# Fitting a helical minibinder to a Nostoc DUF1257 protein

How can a binder cover exposed aromatic rings while satisfying the acidic and basic side chains around them? That is the problem posed by this site on a DUF1257 domain-containing protein from an unclassified Nostoc.

Target sequence: MSHFSQIAVKFKDQSCLVEALQRLGFYPQIHHKPVNLYGYQGDKREQVAHIVVPRNQISYDSNDLGFYWNGFEYECLISEFDQRWGQAARDKGLGSQFVPKLQEQY

Starting binder, 78 residues: HRTPEELIAEYKKTIKKVLAEVKKRAPKLAAEAKDALKHMYIVVAARIRESKDPAEREAILKHGLEDLENFLEMVLAA

Predicted structure:
């Protein structure tokens, strides 16, 4: 089963993060209260996030992409499959360069 | 156009060949590769079964096979 990695990303400004995601071609959803992420089978996962890129914006075999506010900064919740193995997700920019490129846009 | 069952069978056959190649040439990654291949199989098979357009089903298989080729290259390069 595909798992989420949790990555410290040093993002503290919601507007800057959302705009950076938009520049990378995503349309994030913003939630006042965190919502559960969904896996590639449409299954509800335990992980929650305040900013969500639904998997249908990524690829047919992706998990949701999420950013969880921990009280100090956002943490990135990203599919291990999408980062490492999923060709469609990697073509959308979720591979090894995703976090560096998001930082550049932030 | 081939039936959904024929397309899924070809995909599964190719997955078995890819996994065998990984076990031979990159055995330390075999368990991780098997999990990733299971993920890919579940998704592609479901998409083929859900499609009502025979040409779309053929395209789903074609792209899935291309993804398996790229997957093998990535595993062997790691």
């Amino acid at each position: 089963m595909s798992h989420f990695s949790q990555i410290a990303v040093k993002f503290k400004d919601q507007s800057c993060l959302v705009e950076a995601l938009q520049r990378l071609g995503f349309y994030p959803q913003i939630h006042h209260k965190p919502v559960n992420l969904y896996g590639y089978q449409g299954d509800k996962r335990e992980q929650v996030a305040h900013i969500v890129v639904p998997r249908n914006q990524i690829s047919y075999d992706s998990n949701d992409l999420g950013f969880y506010w921990n009280g100090f900064e956002y943490e990135c919740l990203i599919s291990e499959f999408d980062q490492r193995w999923g060709q469609a997700a990697r073509d959308k920019g979720l591979g090894s360069q995703f976090v560096p490129k998001l930082q550049e846009q932030y | 156009h081939r039936t959904p069952e024929e397309l899924i069978a070809e995909y599964k056959k190719t997955i078995k060949k890819v996994l065998a190649e990984v076990k031979k040439r990159a055995p330390k990654l075999a368990a991780e590769a098997k999990d990733a291949l299971k993920h890919m199989y579940i998704v592609v098979a479901a998409r083929i079964r859900e499609s009502k357009d025979p040409a779309e089903r053929e395209a789903i298989l074609k792209h899935g096979l291309e993804d398996l080729e790229n997957f093998l290259e990535m595993v062997l390069a790691a």

Every structure here, like every gain or loss in binding, is a computational estimate rather than a measurement.

The starting binder is the first lead. Its second helix lies across the target's Tyr40, Tyr60, Asp61, Phe81 and Trp85, while its third helix also touches Trp85.

## A36L + M74F

Would A36L + M74F bind more weakly than the current lead, or more strongly?

Result: More weakly, the prediction says. In the lead, Ala36 rests against the target's Phe81 and Trp85, and Met74 against Trp85. Bulkier replacements may crowd these rings, though no reliable pose emerges to confirm it.

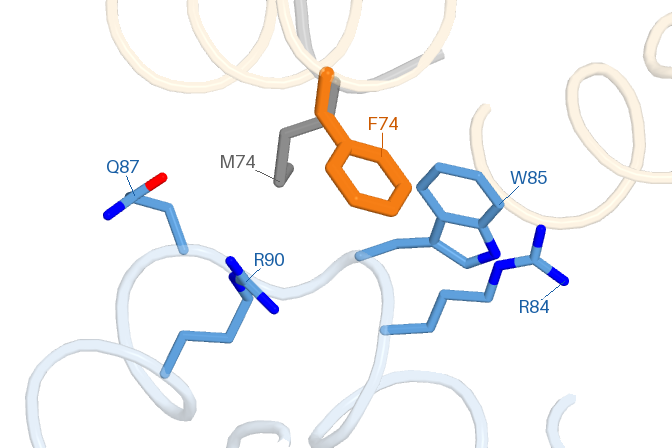
M74F overlaid on the lead's pose near target Trp85 and Arg90, with the old side chain gray, the new one orange and target residues blue. Each close-up shows one of several predicted models, with close polar atoms joined by dashes; the text follows the consensus of the predictions, so the two can differ.

## E32M + H39R + I42Y

Should E32M + H39R + I42Y bind worse than the current lead?

Result: Yes, it is predicted to bind worse. The design gives up Glu32's salt bridge to target Arg84, His39's hydrogen bond to the target's Asp61 backbone, and Ile42's fit against target Tyr40 and Gln41. Where the new side chains settle is uncertain.

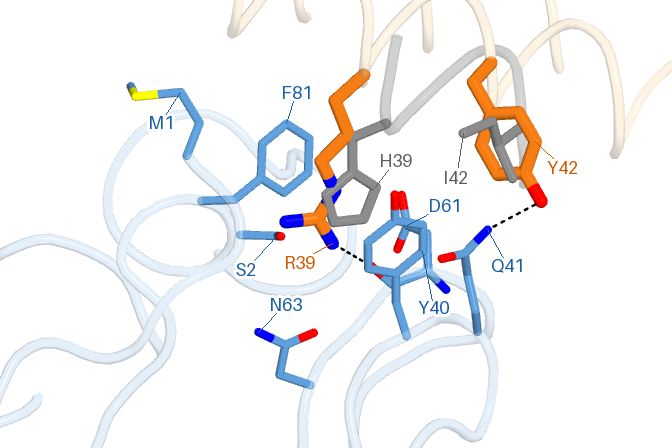
H39R and I42Y near target Tyr40, Gln41 and Asp61.

## A36K + H39Y + V43Y

Would A36K + H39Y + V43Y strengthen the binder's grip?

Result: No, the modelled grip weakens. Lysine brings a charge to Ala36's aromatic surroundings, and tyrosines replace the smaller His39 and Val43 beside target Tyr40 and Asp61. Crowding is plausible, but the pose is too doubtful to tell.

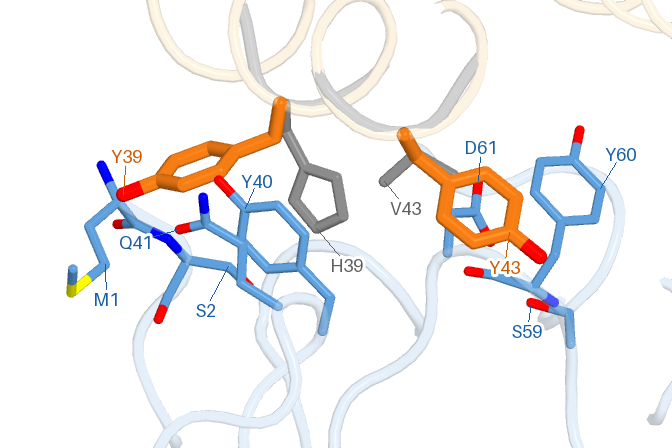
H39Y and V43Y overlaid on the lead's pose near target Tyr40, Tyr60 and Asp61.

## E32H + H39M + I42A

Is E32H + H39M + I42A likely to make the binder stickier?

Result: No, it is predicted to be less sticky, and its placement is unclear. Histidine lacks Glu32's negative charge, methionine cannot donate His39's hydrogen bond, and alanine offers target Tyr40 less surface than Ile42 does.

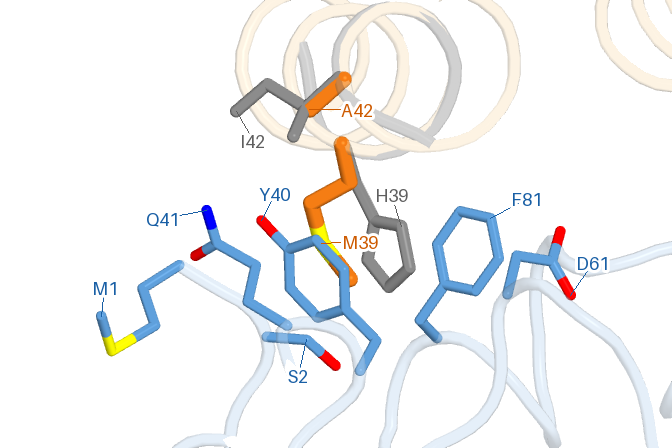
H39M and I42A overlaid on the lead's pose near target Tyr40, Gln41 and Asp61.

## A46R + D67R

Would A46R + D67R bind more weakly or more strongly?

Result: More strongly, by prediction, and it becomes the current lead. Neither original residue touches the target steadily. Arg46 now hydrogen-bonds to the backbone of target Tyr40 and Tyr60, while Arg67 hydrogen-bonds to Tyr60 and forms a salt bridge with target Asp61. Long, positive side chains appear to suit these loops, though the gain cannot be divided between them.

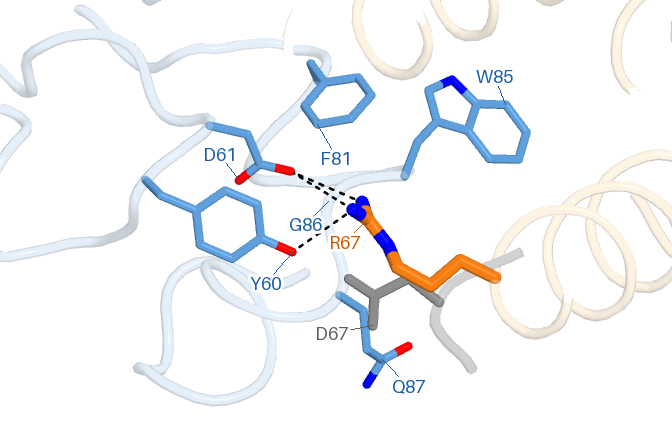
D67R near target Tyr60 and Asp61.

## L29M + A36I + R47Y

Should we expect poorer binding from L29M + A36I + R47Y?

Result: Yes, far poorer, with no dependable pose. In the lead, Leu29 grazes target Arg84 and Arg47 leans on target Tyr60. Branched isoleucine may not fit where Ala36 meets the target's rings, but the other replacements could also contribute.

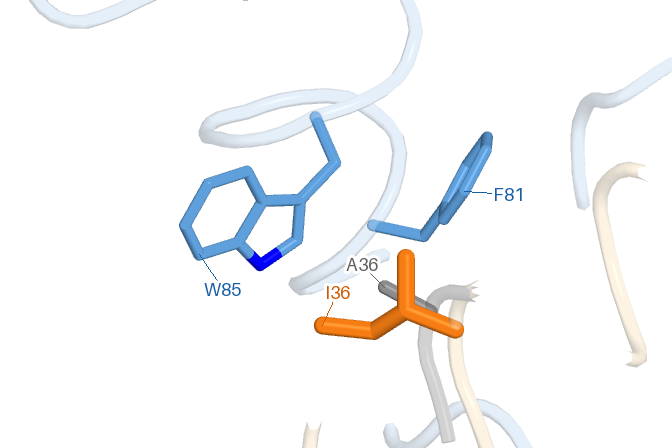
A36I beside target Phe81 and Trp85.

## E32W + K38I + H39N

Would E32W + K38I + H39N tighten the binder's hold?

Result: No, the predicted hold is much looser and the pose unresolved. Tryptophan cannot keep Glu32's salt bridge, and asparagine lacks the ring that His39 sets against target Tyr40 and Phe81. Lys38 has no steady contact to lose.

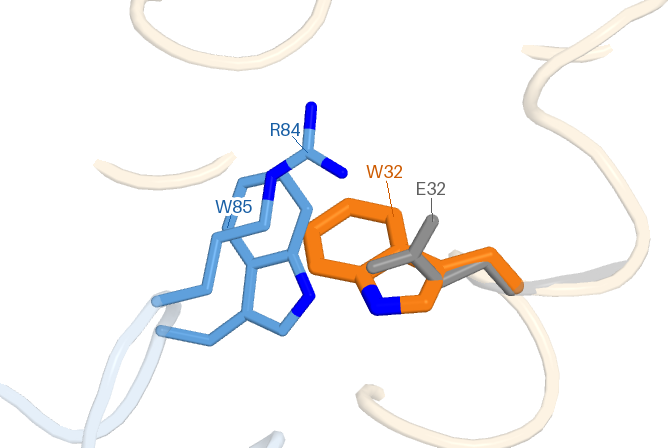
E32W overlaid on the lead's pose near target Arg84 and Trp85.

## E32D + H39Y + R67L

Is E32D + H39Y + R67L likely to be stickier?

Result: No, it is computed to be far less sticky, without a trustworthy pose. Aspartate shortens Glu32's reach, and tyrosine enlarges His39's ring. Leucine can make neither Arg67's salt bridge to target Asp61 nor its hydrogen bond to target Tyr60.

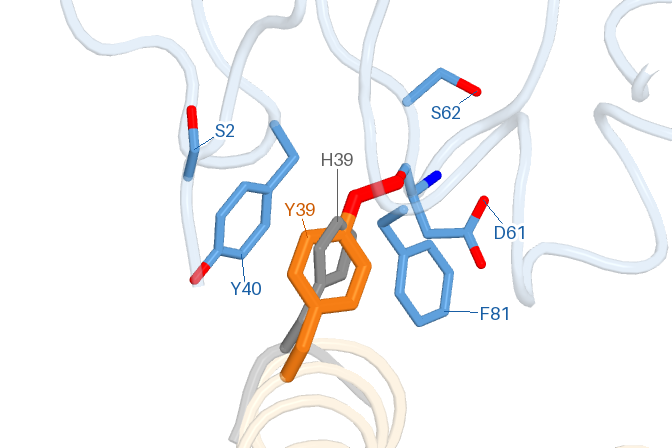
H39Y near target Tyr40, Asp61 and Phe81.

## F71W + M74K

Would F71W + M74K bind more weakly or more strongly?

Result: More weakly, in the model. Trp71 keeps Phe71's contact with target Trp85 and adds a hydrogen bond to its backbone. Lys74 leaves Trp85, where Met74 sits, and hydrogen-bonds to target Gln87. The new bonds do not explain the decline; a positive charge near target Arg90 might.

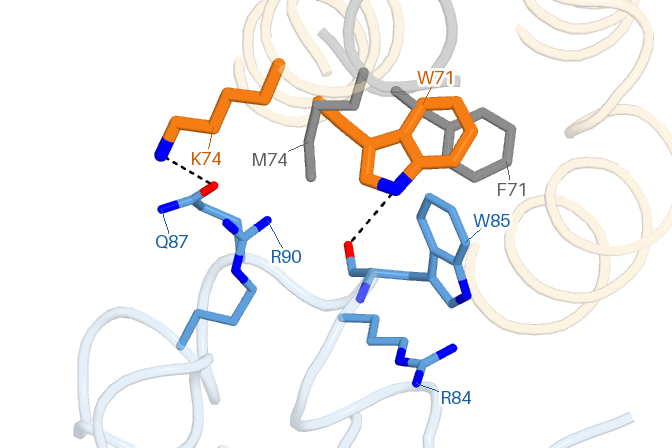
M74K and F71W near target Trp85, Gln87 and Arg90.

## E32W + H39F

Should E32W + H39F bind worse than the current lead?

Result: Yes, far worse by prediction, with no credible placement. Glu32's charge is removed, and phenylalanine cannot make His39's hydrogen bonds to target Ser2 and the Asp61 backbone. A ring alone may be insufficient here.

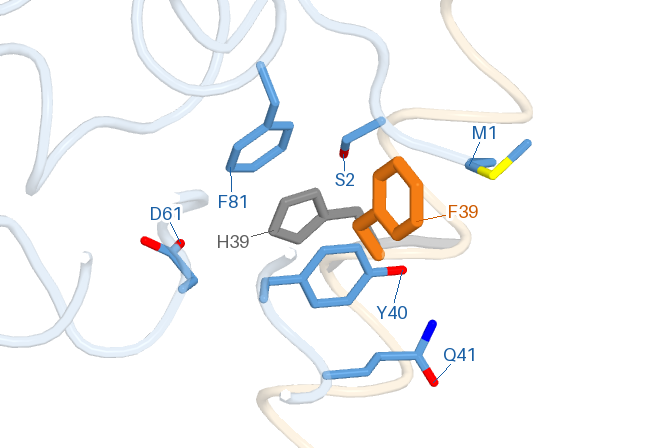
H39F overlaid on the lead's pose near target Ser2, Tyr40 and Asp61.

## D35N + H39S

Would D35N + H39S strengthen the grip?

Result: No, the modelled grip weakens greatly and the pose is uncertain. Asp35 hydrogen-bonds to the backbone of target Met1, which asparagine could in principle do too. Serine is probably too short to fill His39's place between target Tyr40 and Phe81.

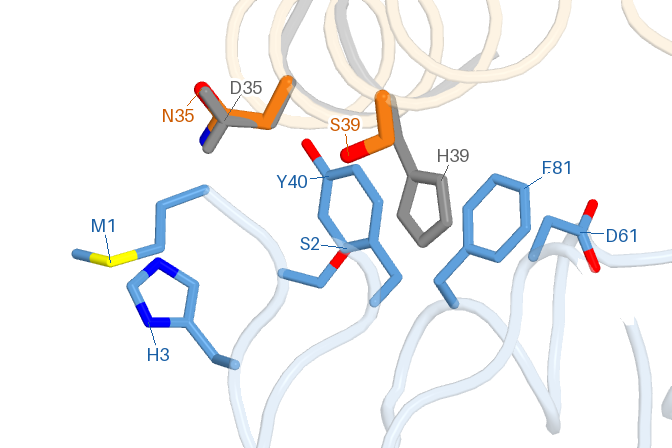
H39S and D35N overlaid on the lead's pose near target Met1, Tyr40 and Phe81.

## E32D + V43L

Is E32D + V43L likely to make the binder stickier?

Result: No, it is expected to be much less sticky, with no settled pose. Both replacements preserve chemistry but alter length. Aspartate may fall short of target Arg84, and leucine may overfill Val43's space against target Tyr40, Tyr60 and Asp61.

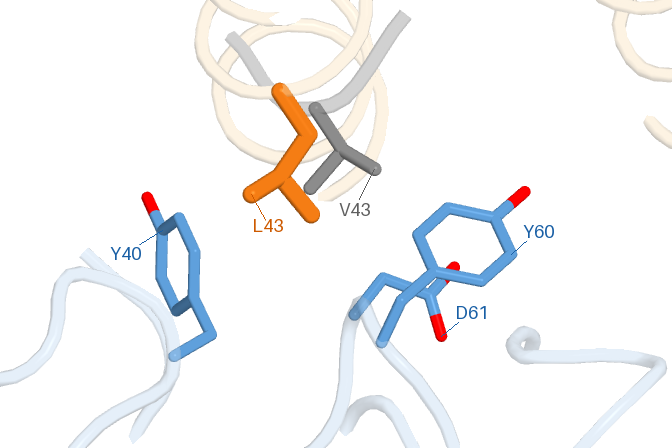
V43L beside target Tyr40, Tyr60 and Asp61.

## A31P + H63D + M74D

Would A31P + H63D + M74D bind more weakly or more strongly?

Result: Much more strongly, as computed, making it the current lead. Asp74 trades Met74's contact with target Trp85 for a salt bridge to target Arg90. Asp63 hydrogen-bonds to target Tyr60, whereas His63 makes no steady contact. Position 31 stays off the interface.

Elsewhere, Arg67 gains a hydrogen bond to target Ser59 and Asn70 gains one to target Gln87, while Glu32 loses touch with Trp85. The third helix's richer polar network probably accounts for the gain, but no replacement is tested alone.

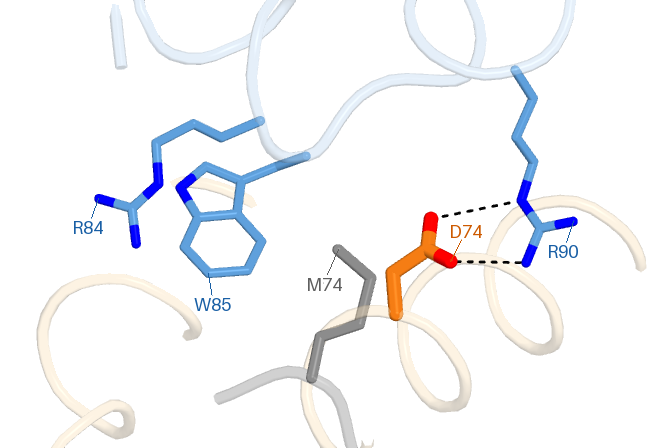
M74D near target Arg84, Trp85 and Arg90.

## K17E + E32R + D35E

Should K17E + E32R + D35E bind worse than the current lead?

Result: No, it is predicted to bind better and becomes the current lead. Glu32 pairs with target Arg84 but also lies near the like-charged target Glu80. Arg32 instead forms a salt bridge with Glu80 and rests on target Trp85, plausibly turning repulsion into attraction.

Position 17 makes no steady contact, and Glu35 only brushes target Met1, which Asp35 lies against. Ala36 and His39 gain contacts with Met1, while Asn70 loses a backbone hydrogen bond with target Arg90. Credit belongs to the combination.

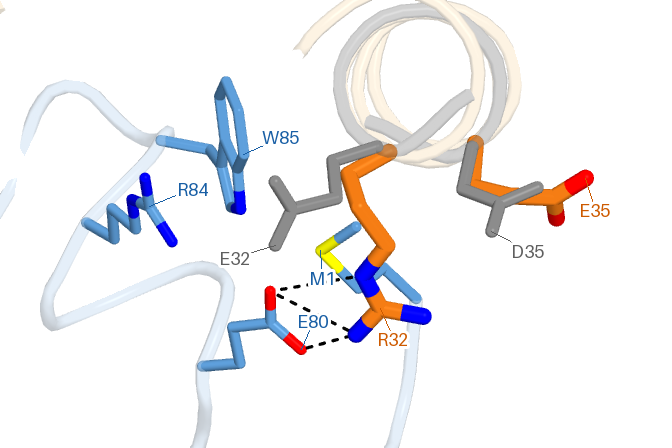
E32R and D35E near target Met1, Glu80, Arg84 and Trp85.

## L29M + E35Y + R67A

Would L29M + E35Y + R67A improve the grip?

Result: No, the predicted grip is far weaker. Alanine abandons Arg67's contacts with target Ser59, Tyr60, Asp61 and Gln87, probably the main cost. Met29 only skims target Trp85, on which Leu29 rests. Tyr35 sits against target Met1 and Arg46 picks up a salt bridge to Asp61, but these apparently fail to compensate.

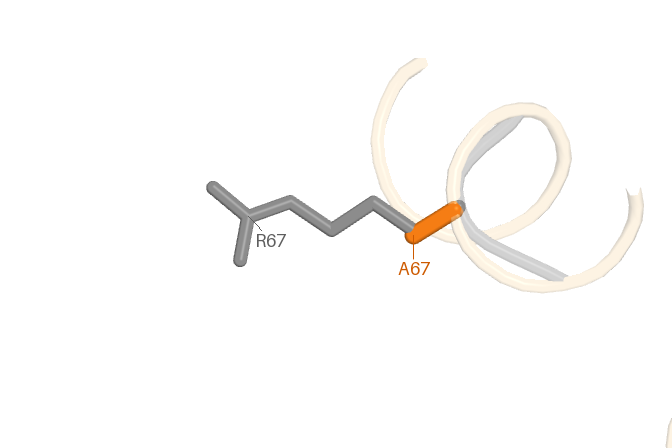
R67A, with the old binder overlaid on the new pose and no target residue close enough to draw.

## V44I + E73N

Is V44I + E73N likely to be stickier?

Result: No, it is modelled as far less sticky. Neutral Asn73 loses Glu73's salt bridge to target Arg90, and Ile44 loses Val44's faint touch on target Tyr60. Leu29 also slips off target Trp85. The missing charge pair seems the likeliest cause, though it is not isolated.

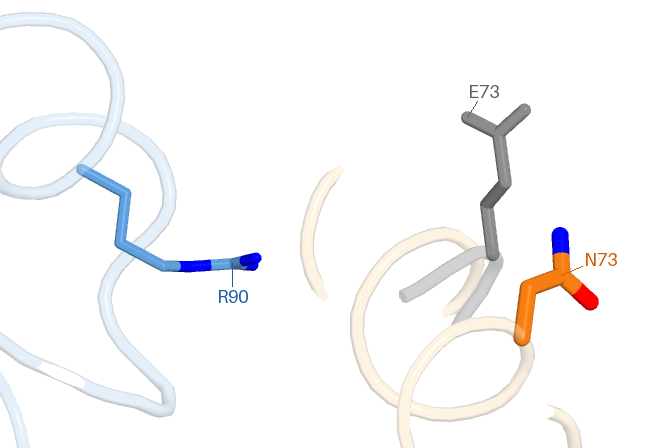
E73N near target Arg90.

## What this target wants from a binder

The best design carries K17E + A31P + E32R + D35E + A46R + H63D + D67R + M74D. It is predicted to bind far better than the start, with a confidently modelled interface.

Final sequence: HRTPEELIAEYKKTIKEVLAEVKKRAPKLAPRAKEALKHMYIVVARRIRESKDPAEREAILKDGLERLENFLEDVLAA

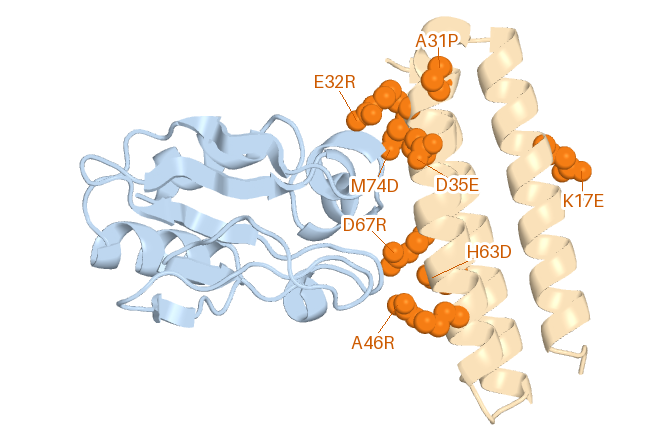
The final complex, with the target pale blue, the binder pale orange and side chains that differ from the start as orange spheres.

The predictions favor a close-fitting center: small Ala36 against target Phe81 and Trp85, compact Val43 against target Tyr40 and Tyr60, and His39, which combines ring packing with hydrogen bonds to the target's backbone. The binder's Leu29, Phe71 and Val75 cover Trp85, its Met40 meets Phe81, and its Arg47 leans on Tyr60.

Around that center, they favor complementary polar side chains: Arg32 for target Glu80, Arg67 for target Asp61 and its neighbors, Asp63 for target Tyr60, Asn70 for target Gln87, and acidic Glu73 and Asp74 for target Arg90. Arg46 is retained but makes no steady contact in the final model.

They disfavor enlarging Ala36 or Val43, replacing His39, removing the charge of Arg67 or Glu73, and placing lysine at binder position 74. Every design changes several residues at once, so each of these preferences is an inference.